User: The target is L-threonylcarbamoyladenylate synthase from Desulfurobacteriaceae.

Target sequence: MQVLSKEDIEKISQILRAGELICSPTDTLFGILGNALDKEVVKKLYSVKKRDVNKPLIVLFSSIEQLVNFGVLVPLKYLNGLKKLYPAPVTVILPLSKESPFRKVFQRDNLAVRIPKDDFLQKLIKKTFPLFAPSANPQGELPAKNCKECKNYFDGVINFCIEGKVSEAPSTIVDLTGETPVLIRKGIVKFEKVLEVLSDKTT

Starting nanobody, numbered sequentially along its chain: QLQLVESGGGLVQAGGSMRLSCAASGSISNNLMGWHRQAPGKQRELVAAIVEQHTYLDDSVKGRFTISRDNTKNTVYLQMNSLKVEDTAVYYCARYVGLATGKSYWGQGTQVTVSS

Structure prediction before any mutation:
Amino acid sequence: MQVLSKEDIEKISQILRAGELICSPTDTLFGILGNALDKEVVKKLYSVKKRDVNKPLIVLFSSIEQLVNFGVLVPLKYLNGLKKLYPAPVTVILPLSKESPFRKVFQRDNLAVRIPKDDFLQKLIKKTFPLFAPSANPQGELPAKNCKECKNYFDGVINFCIEGKVSEAPSTIVDLTGETPVLIRKGIVKFEKVLEVLSDKTT
Amino acid sequence: QLQLVESGGGLVQAGGSMRLSCAASGSISNNLMGWHRQAPGKQRELVAAIVEQHTYLDDSVKGRFTISRDNTKNTVYLQMNSLKVEDTAVYYCARYVGLATGKSYWGQGTQVTVSS
Repeated sequence: MQVLSKEDIEKISQILRAGELICSPTDTLFGILGNALDKEVVKKLYSVKKRDVNKPLIVLFSSIEQLVNFGVLVPLKYLNGLKKLYPAPVTVILPLSKESPFRKVFQRDNLAVRIPKDDFLQKLIKKTFPLFAPSANPQGELPAKNCKECKNYFDGVINFCIEGKVSEAPSTIVDLTGETPVLIRKGIVKFEKVLEVLSDKTT
Repeated sequence: QLQLVESGGGLVQAGGSMRLSCAASGSISNNLMGWHRQAPGKQRELVAAIVEQHTYLDDSVKGRFTISRDNTKNTVYLQMNSLKVEDTAVYYCARYVGLATGKSYWGQGTQVTVSS
């Protein structure tokens, strides 16, 4: 497993464009990055993680404008709140338009999305594409915390890792596809704080 | 207001090639553009999509079709090679614009018929 630094962003971008997976720090846990628009790369990820195909992936975007351009629907009642919230270690589930290629890639009508609080990831996404970023572990194992632990899990199947430090907690996940927000997973940001930012109680 | 006009359809023999064009009346530079098709008795399905430089191709056409965009002409292309009888359909250009519910703009479609 070759260890890279964040200064190698041009090489990292080329590796991702070639359809390779990379272990990487994120604004939450250590993750496995790959091209979220490439169905074959997505299949490779599910195989490498031994992940249940019904378990959705979180996709990272660089901005609300980017996710809208890829056909992720942002309900007007949440638009201002999401603009205030992001970038943040919070994942939201949003509907997909019929025109979105993500409907075909993931075989779903919604998508879990995040705009990460991480300058490197934002630059990387802008240079490449939206990236999936599940935790860097086989299903049922603890997330890797560094490249050494990533090598222990994935040597011979993932060839690249980026050095860096991570949080020990995952992103908070909130479902916004229904009438009201629903907590799916507790994480770094308290659900009550997310509700406060998304709330329209000052109208 | 925004109009999409497809062209380039027609009759072609199996194994042949065809290029579809979708001309937009306004800028398309950052928008999701797509080609959908509807075969007789089937639902309309996404065949190819382009957002900025990023492309998606459905598995049924991967390796045979290419989607591209010319922002100076506000035009999206679908290059179709190694055509099969199963590719016979009405092909629609679509543009997705907006937030929340979004708004989709559709052309009127162009018939592609692949004969054996």

Nothing here is measured; every structure and effect on binding is a model's prediction.

The binder's V51, in CDR2, rests against target N69 and F70. Suppose V51T is introduced. What happens to binding?

Expert: It probably weakens sharply, and no reliable bound structure emerges. Threonine is about valine's size, so the likely trouble is a hydroxyl where nonpolar packing is needed.

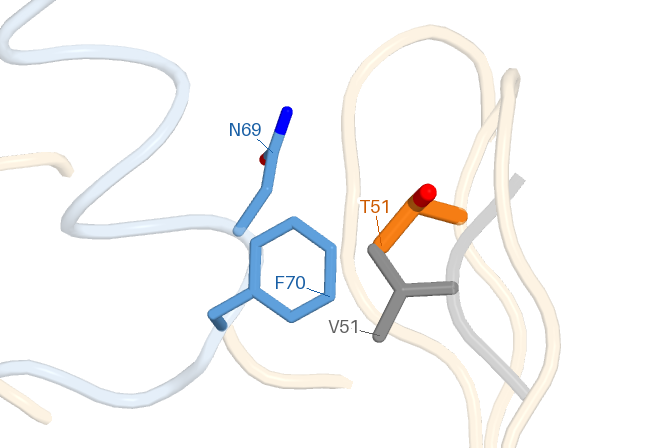
V51T beside target N69 and F70, with the old side chain gray, the new one orange and target residues blue. Only one of the repeated predictions is pictured each time, with dashes for its possible hydrogen bonds; the description keeps to bonds found in a majority of the models.

User: The binder's S104, in CDR3, hydrogen-bonds to target E99. Does S104K show enhanced affinity over the parent sequence?

Expert: No, predicted affinity is greatly diminished, and the binder's placement becomes uncertain. Lysine complements glutamate's charge, but may be too long here.

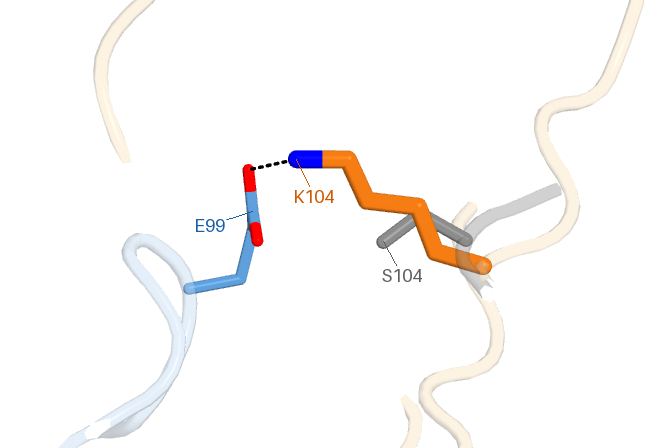
S104K beside target E99.

User: G98, in CDR3, only grazes target V68. Is the interaction likely to be reinforced by G98D?

Expert: No, it is likely undermined severely, with no convincing complex. That faint contact explains little; the loop may need glycine's compactness or backbone freedom.

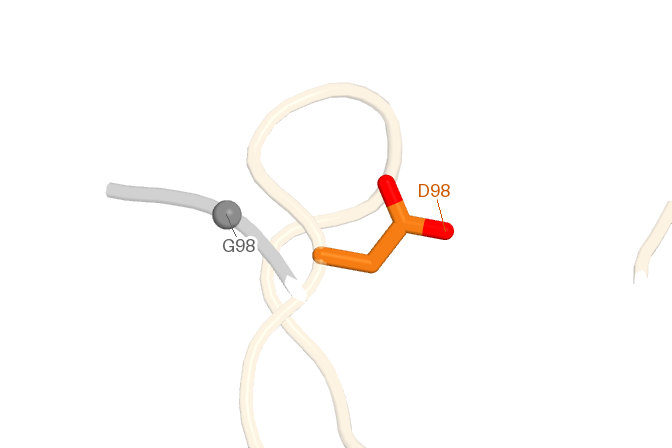
G98D, with the variant overlaid on the parent's pose.

User: Would S104D, replacing the serine bonded to target E99, leave binding any different?

Expert: Yes, it is predicted to be much weaker, with no dependable pose. Aspartate probably repels the negatively charged glutamate.

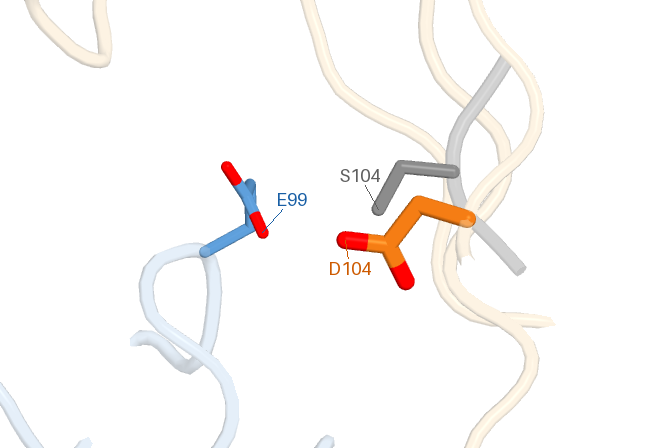
S104D beside target E99.

User: Is S104H, at that same partner of target E99, an improvement or a regression?

Expert: A predicted regression. Histidine keeps the hydrogen bond and packs against E99, but binder L32 loses target P101. The larger ring may nudge the binder out of place.

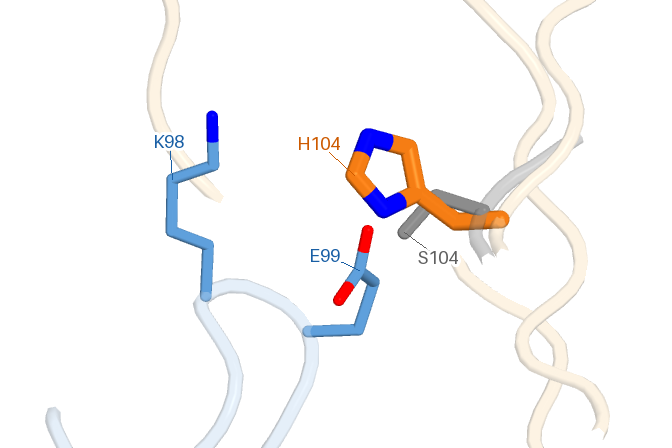
S104H beside target K98 and E99.

User: H54, in CDR2, touches target L37, F70, T128 and F129, and hydrogen-bonds to T128's backbone. Does H54Q strengthen binding?

Expert: Yes, it strengthens predicted binding and joins the parent sequence. Glutamine keeps all of this except the packing against T128. No added contact explains the gain, though a flexible amide may make the bond more comfortably than a ring.

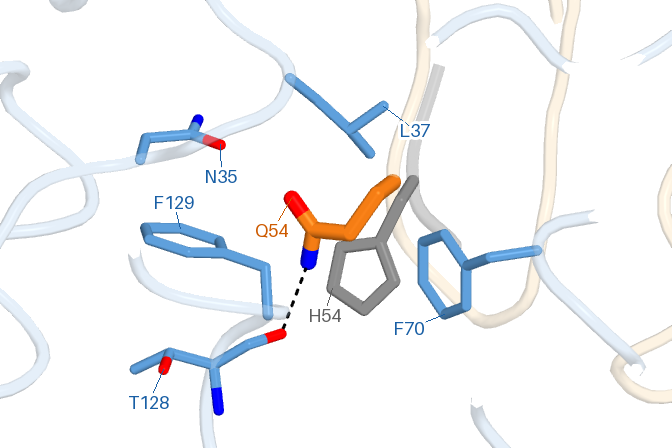
H54Q among target N35, L37, F70, T128 and F129.

User: Binder S104 now both packs against and hydrogen-bonds to target E99. Suppose S104V is introduced. What happens?

Expert: Binding probably weakens greatly. Valine keeps the packing but cannot form the bond, while binder L32 loses E99 and binder Y96 loses target G71 and L73. The position seems to need a small, neutral hydrogen-bond donor.

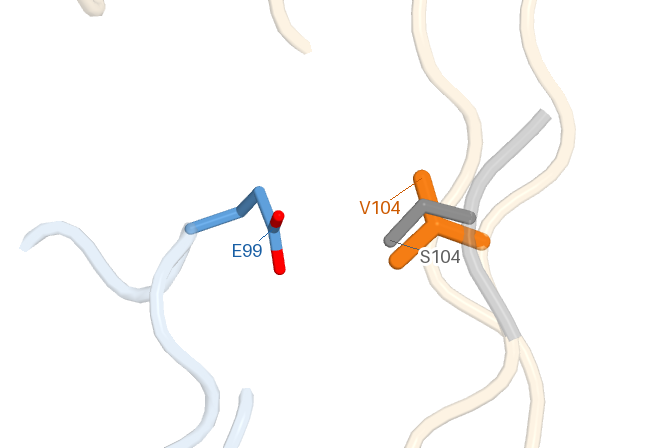
S104V beside target E99.

User: A100, in CDR3, touches target L76 and shares a backbone-to-backbone hydrogen bond with target V74. Does A100S enhance affinity?

Expert: No, predicted affinity is comparable, so the parent sequence stays. Serine only brushes V74 and L76, and the backbone bond disappears. The contacts do not explain why this costs so little.

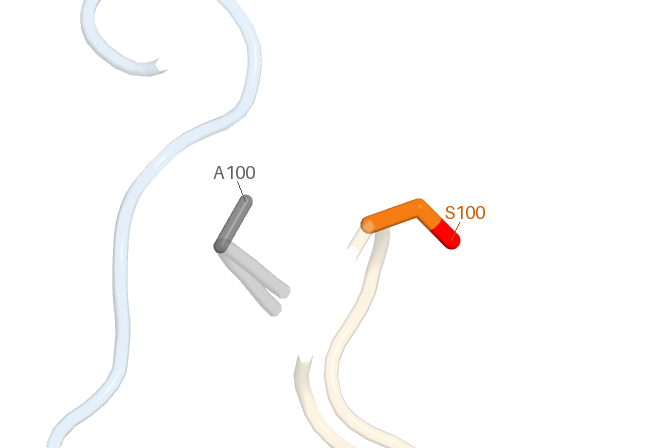
A100S, with the parent binder overlaid on the new pose.

User: T101, in CDR3, has no consistent target contact. Is T101M likely to reinforce the interaction?

Expert: No, it likely undermines it badly, and no trustworthy pose remains. Contacts offer no explanation, but threonine may help shape the loop.

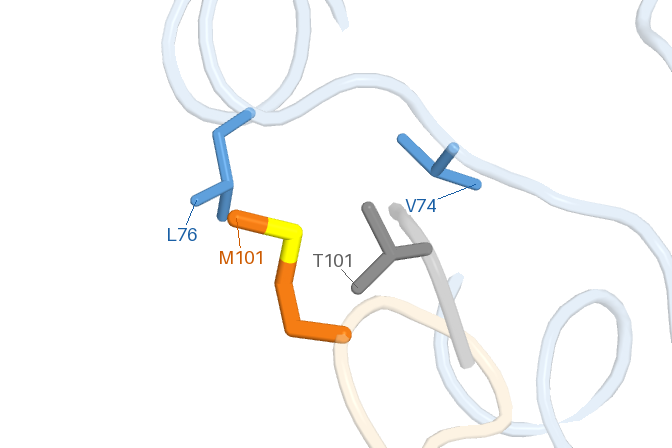
T101M overlaid on the parent's pose, near target V74 and L76.

User: This step pairs Q54Y with A100F. Binder Q54 touches target L37, F70 and F129 and bonds to T128's backbone; binder A100 touches target L76 and bonds to V74's backbone. Would the pair bind any differently?

Expert: Yes, far more weakly in the prediction. Y54 keeps the packing but bonds to L37's backbone instead, while F100 lies against target L76 and L79 without the V74 bond. Bulky rings may disrupt the original bonds, though neither edit can be blamed alone.

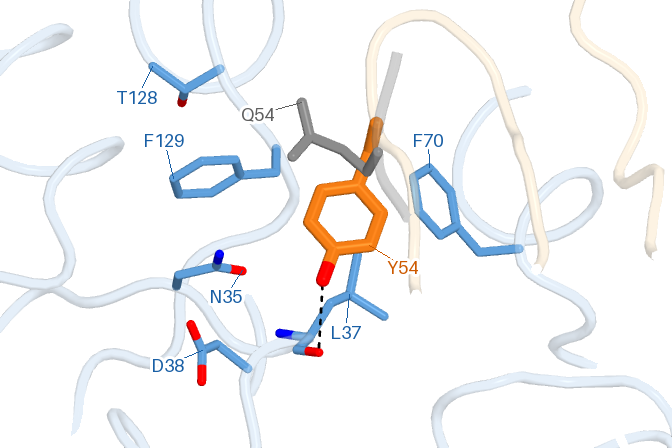
Q54Y among target N35, L37, D38, F70, T128 and F129.

User: In CDR3, L99 leans on target V68, while A100 holds target V74 and L76. Is L99G with A100S an improvement or a regression?

Expert: A predicted improvement, and both edits enter the parent sequence. G99 takes over the backbone bond to V74, and binder S100 meets target P75 and L76. Binder E45 gains a salt bridge to target K104, binder D59 gains packing against target K39, and binder Y96 loses target L73. Since A100S alone changes little, glycine probably drives the gain, perhaps by letting the loop settle differently.

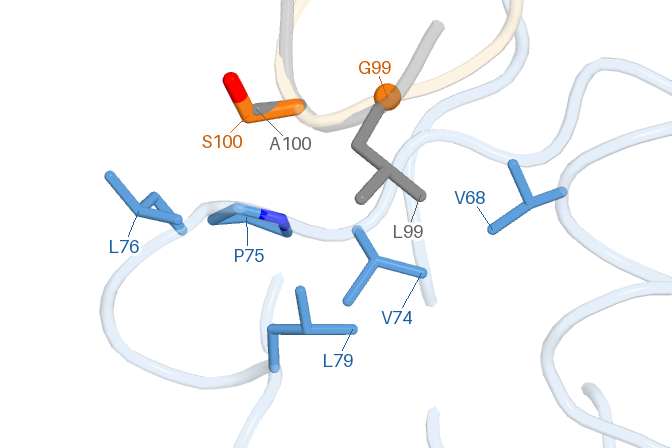
L99G and A100S near target V68, V74, P75, L76 and L79.

User: T55, in CDR2, just skims target L37. Does T55Y strengthen binding?

Expert: Yes, predicted binding strengthens greatly, and the edit is carried forward. Tyrosine also only skims L37, but neighboring Q54 gains a hydrogen bond to the backbone of target I125, while the binder's E45 salt bridge goes. The benefit may be indirect, through the positioning of CDR2.

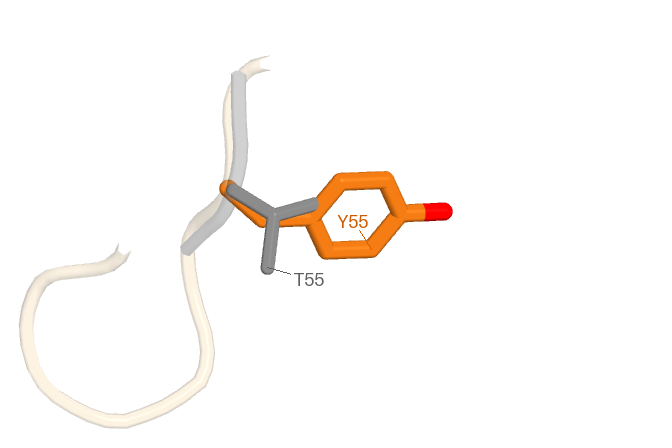
T55Y on the binder.

User: D58, in CDR2, forms a salt bridge with target K104. Suppose D58L is introduced. What happens?

Expert: Binding probably becomes much weaker. Leucine hardly reaches K104, binder Q54 loses hydrogen bonds to target Q66 and I125, and binder G99 loses its bond to target V74. The charge pair may anchor the wider interface.

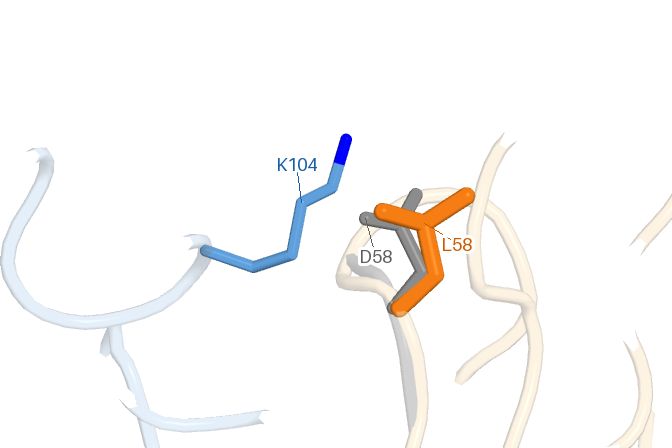
D58L beside target K104.

User: In CDR1, N30 lightly contacts target E65 and N69, and L32 sits against target P101. Does N30Y with L32Y show enhanced affinity?

Expert: No, computed affinity is greatly diminished. Y30 merely grazes N69. Y32 keeps P101, adds target N69 and F70, and bonds to the backbone of target E99. However, binder D59 and S104 stop packing against target K39 and E99, respectively. Added bulk may shift the binder, but the edits' effects cannot be separated.

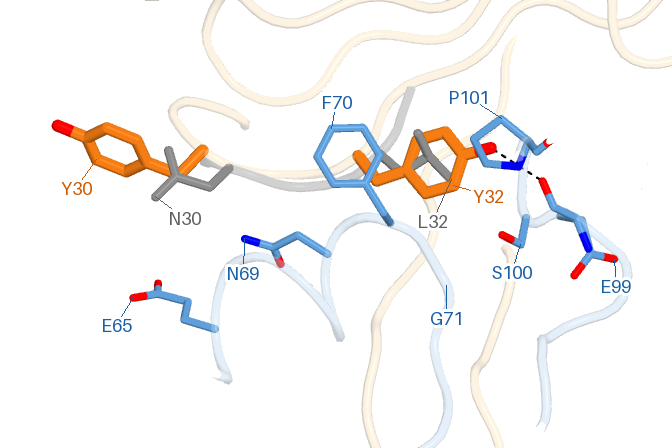
N30Y and L32Y near target E65, N69, F70, G71, E99, S100 and P101.

User: G102, in CDR3, makes marginal contact with target L73. Is G102V likely to reinforce the interaction?

Expert: No, it likely undermines it. Valine reaches target S97 and E99, but binder Y96 loses target G71 and S97, and binder D59 loses target K39. Valine may crowd Y96 aside.

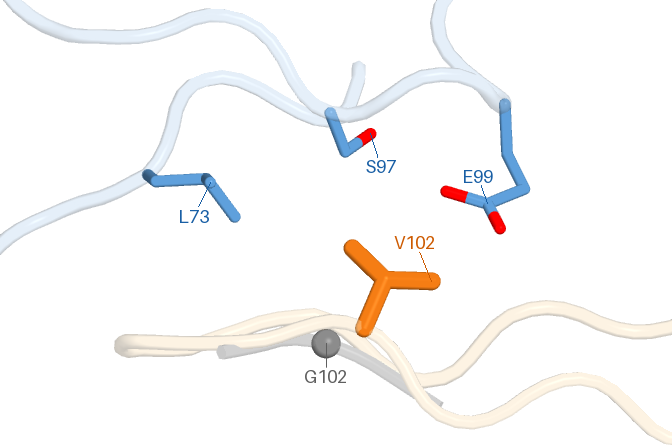
G102V near target L73, S97 and E99.

User: Binder Q54 now touches target F70, T128 and F129, and hydrogen-bonds to target Q66 and the backbones of I125 and T128. Would the Q54N variant bind any differently?

Expert: Yes, it is expected to bind more weakly. Asparagine retains only the packing against F70 and F129. One carbon shorter, it probably cannot reach the hydrogen-bond partners.

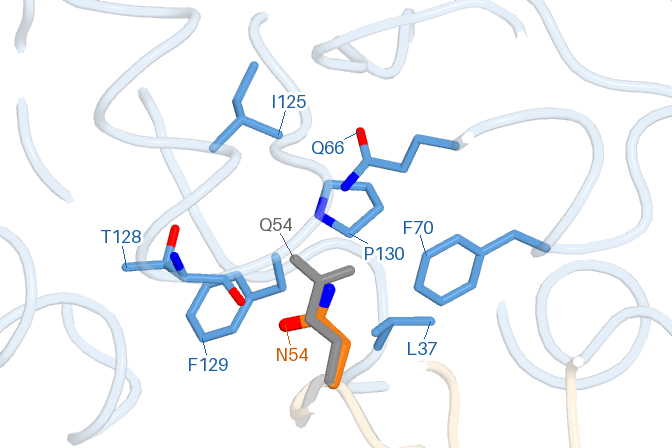
Q54N among target L37, Q66, F70, I125, T128, F129 and P130.

User: Y96, in CDR3, lies against target G71, S97 and E99. Is Y96F an improvement or a regression?

Expert: Neither; it is predicted to perform on par, and the parent sequence keeps Y96. Phenylalanine makes the same contacts, suggesting that the ring matters more than the hydroxyl.

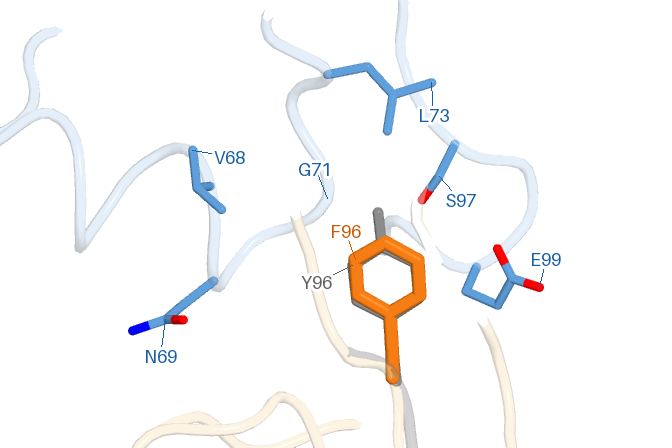
Y96F near target V68, N69, G71, L73, S97 and E99.

User: Which design comes out best overall?

Expert: The one carrying H54Q, T55Y, L99G and A100S. Its interface is modelled with confidence, and its predicted binding is far better than the starting nanobody's.

Its sequence: QLQLVESGGGLVQAGGSMRLSCAASGSISNNLMGWHRQAPGKQRELVAAIVEQQYYLDDSVKGRFTISRDNTKNTVYLQMNSLKVEDTAVYYCARYVGGSTGKSYWGQGTQVTVSS

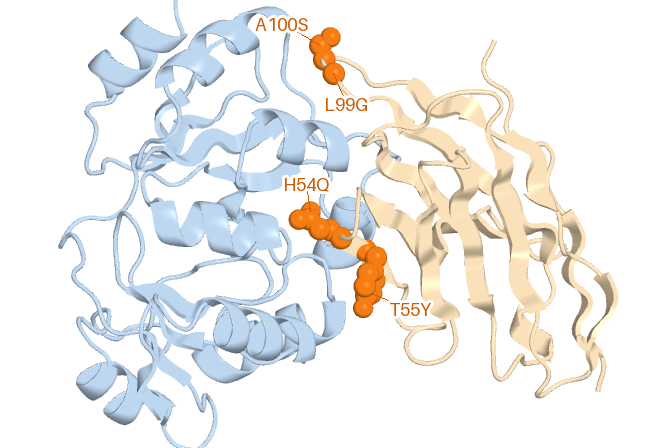
The final complex, with the target pale blue, the binder pale orange and the changed side chains as orange spheres.

User: What does this target want from a binder?

Expert: In CDR2, the predictions favor nonpolar V51 against target N69 and F70, a glutamine at 54 long enough to bond to target Q66, I125 and T128, and an acidic residue at 58 facing target K104. Tyrosine at 55 helps, apparently indirectly. Binder L32, L46 and Y56 cover target P101, though none is edited alone.

In CDR3, they favor an aromatic ring at 96, glycine at 99 bonding to the backbone of target V74, a small residue at 100 beside target L76, and serine at 104 for target E99.

They disfavor the bulkier replacements tried at binder positions 98, 101 and 102, charge, bulk or a purely nonpolar side chain at 104, and the paired aromatic edits at 30 and 32 or 54 and 100. Extra local contacts appear to count for less than preserving the hydrogen bonds and fit of the wider interface.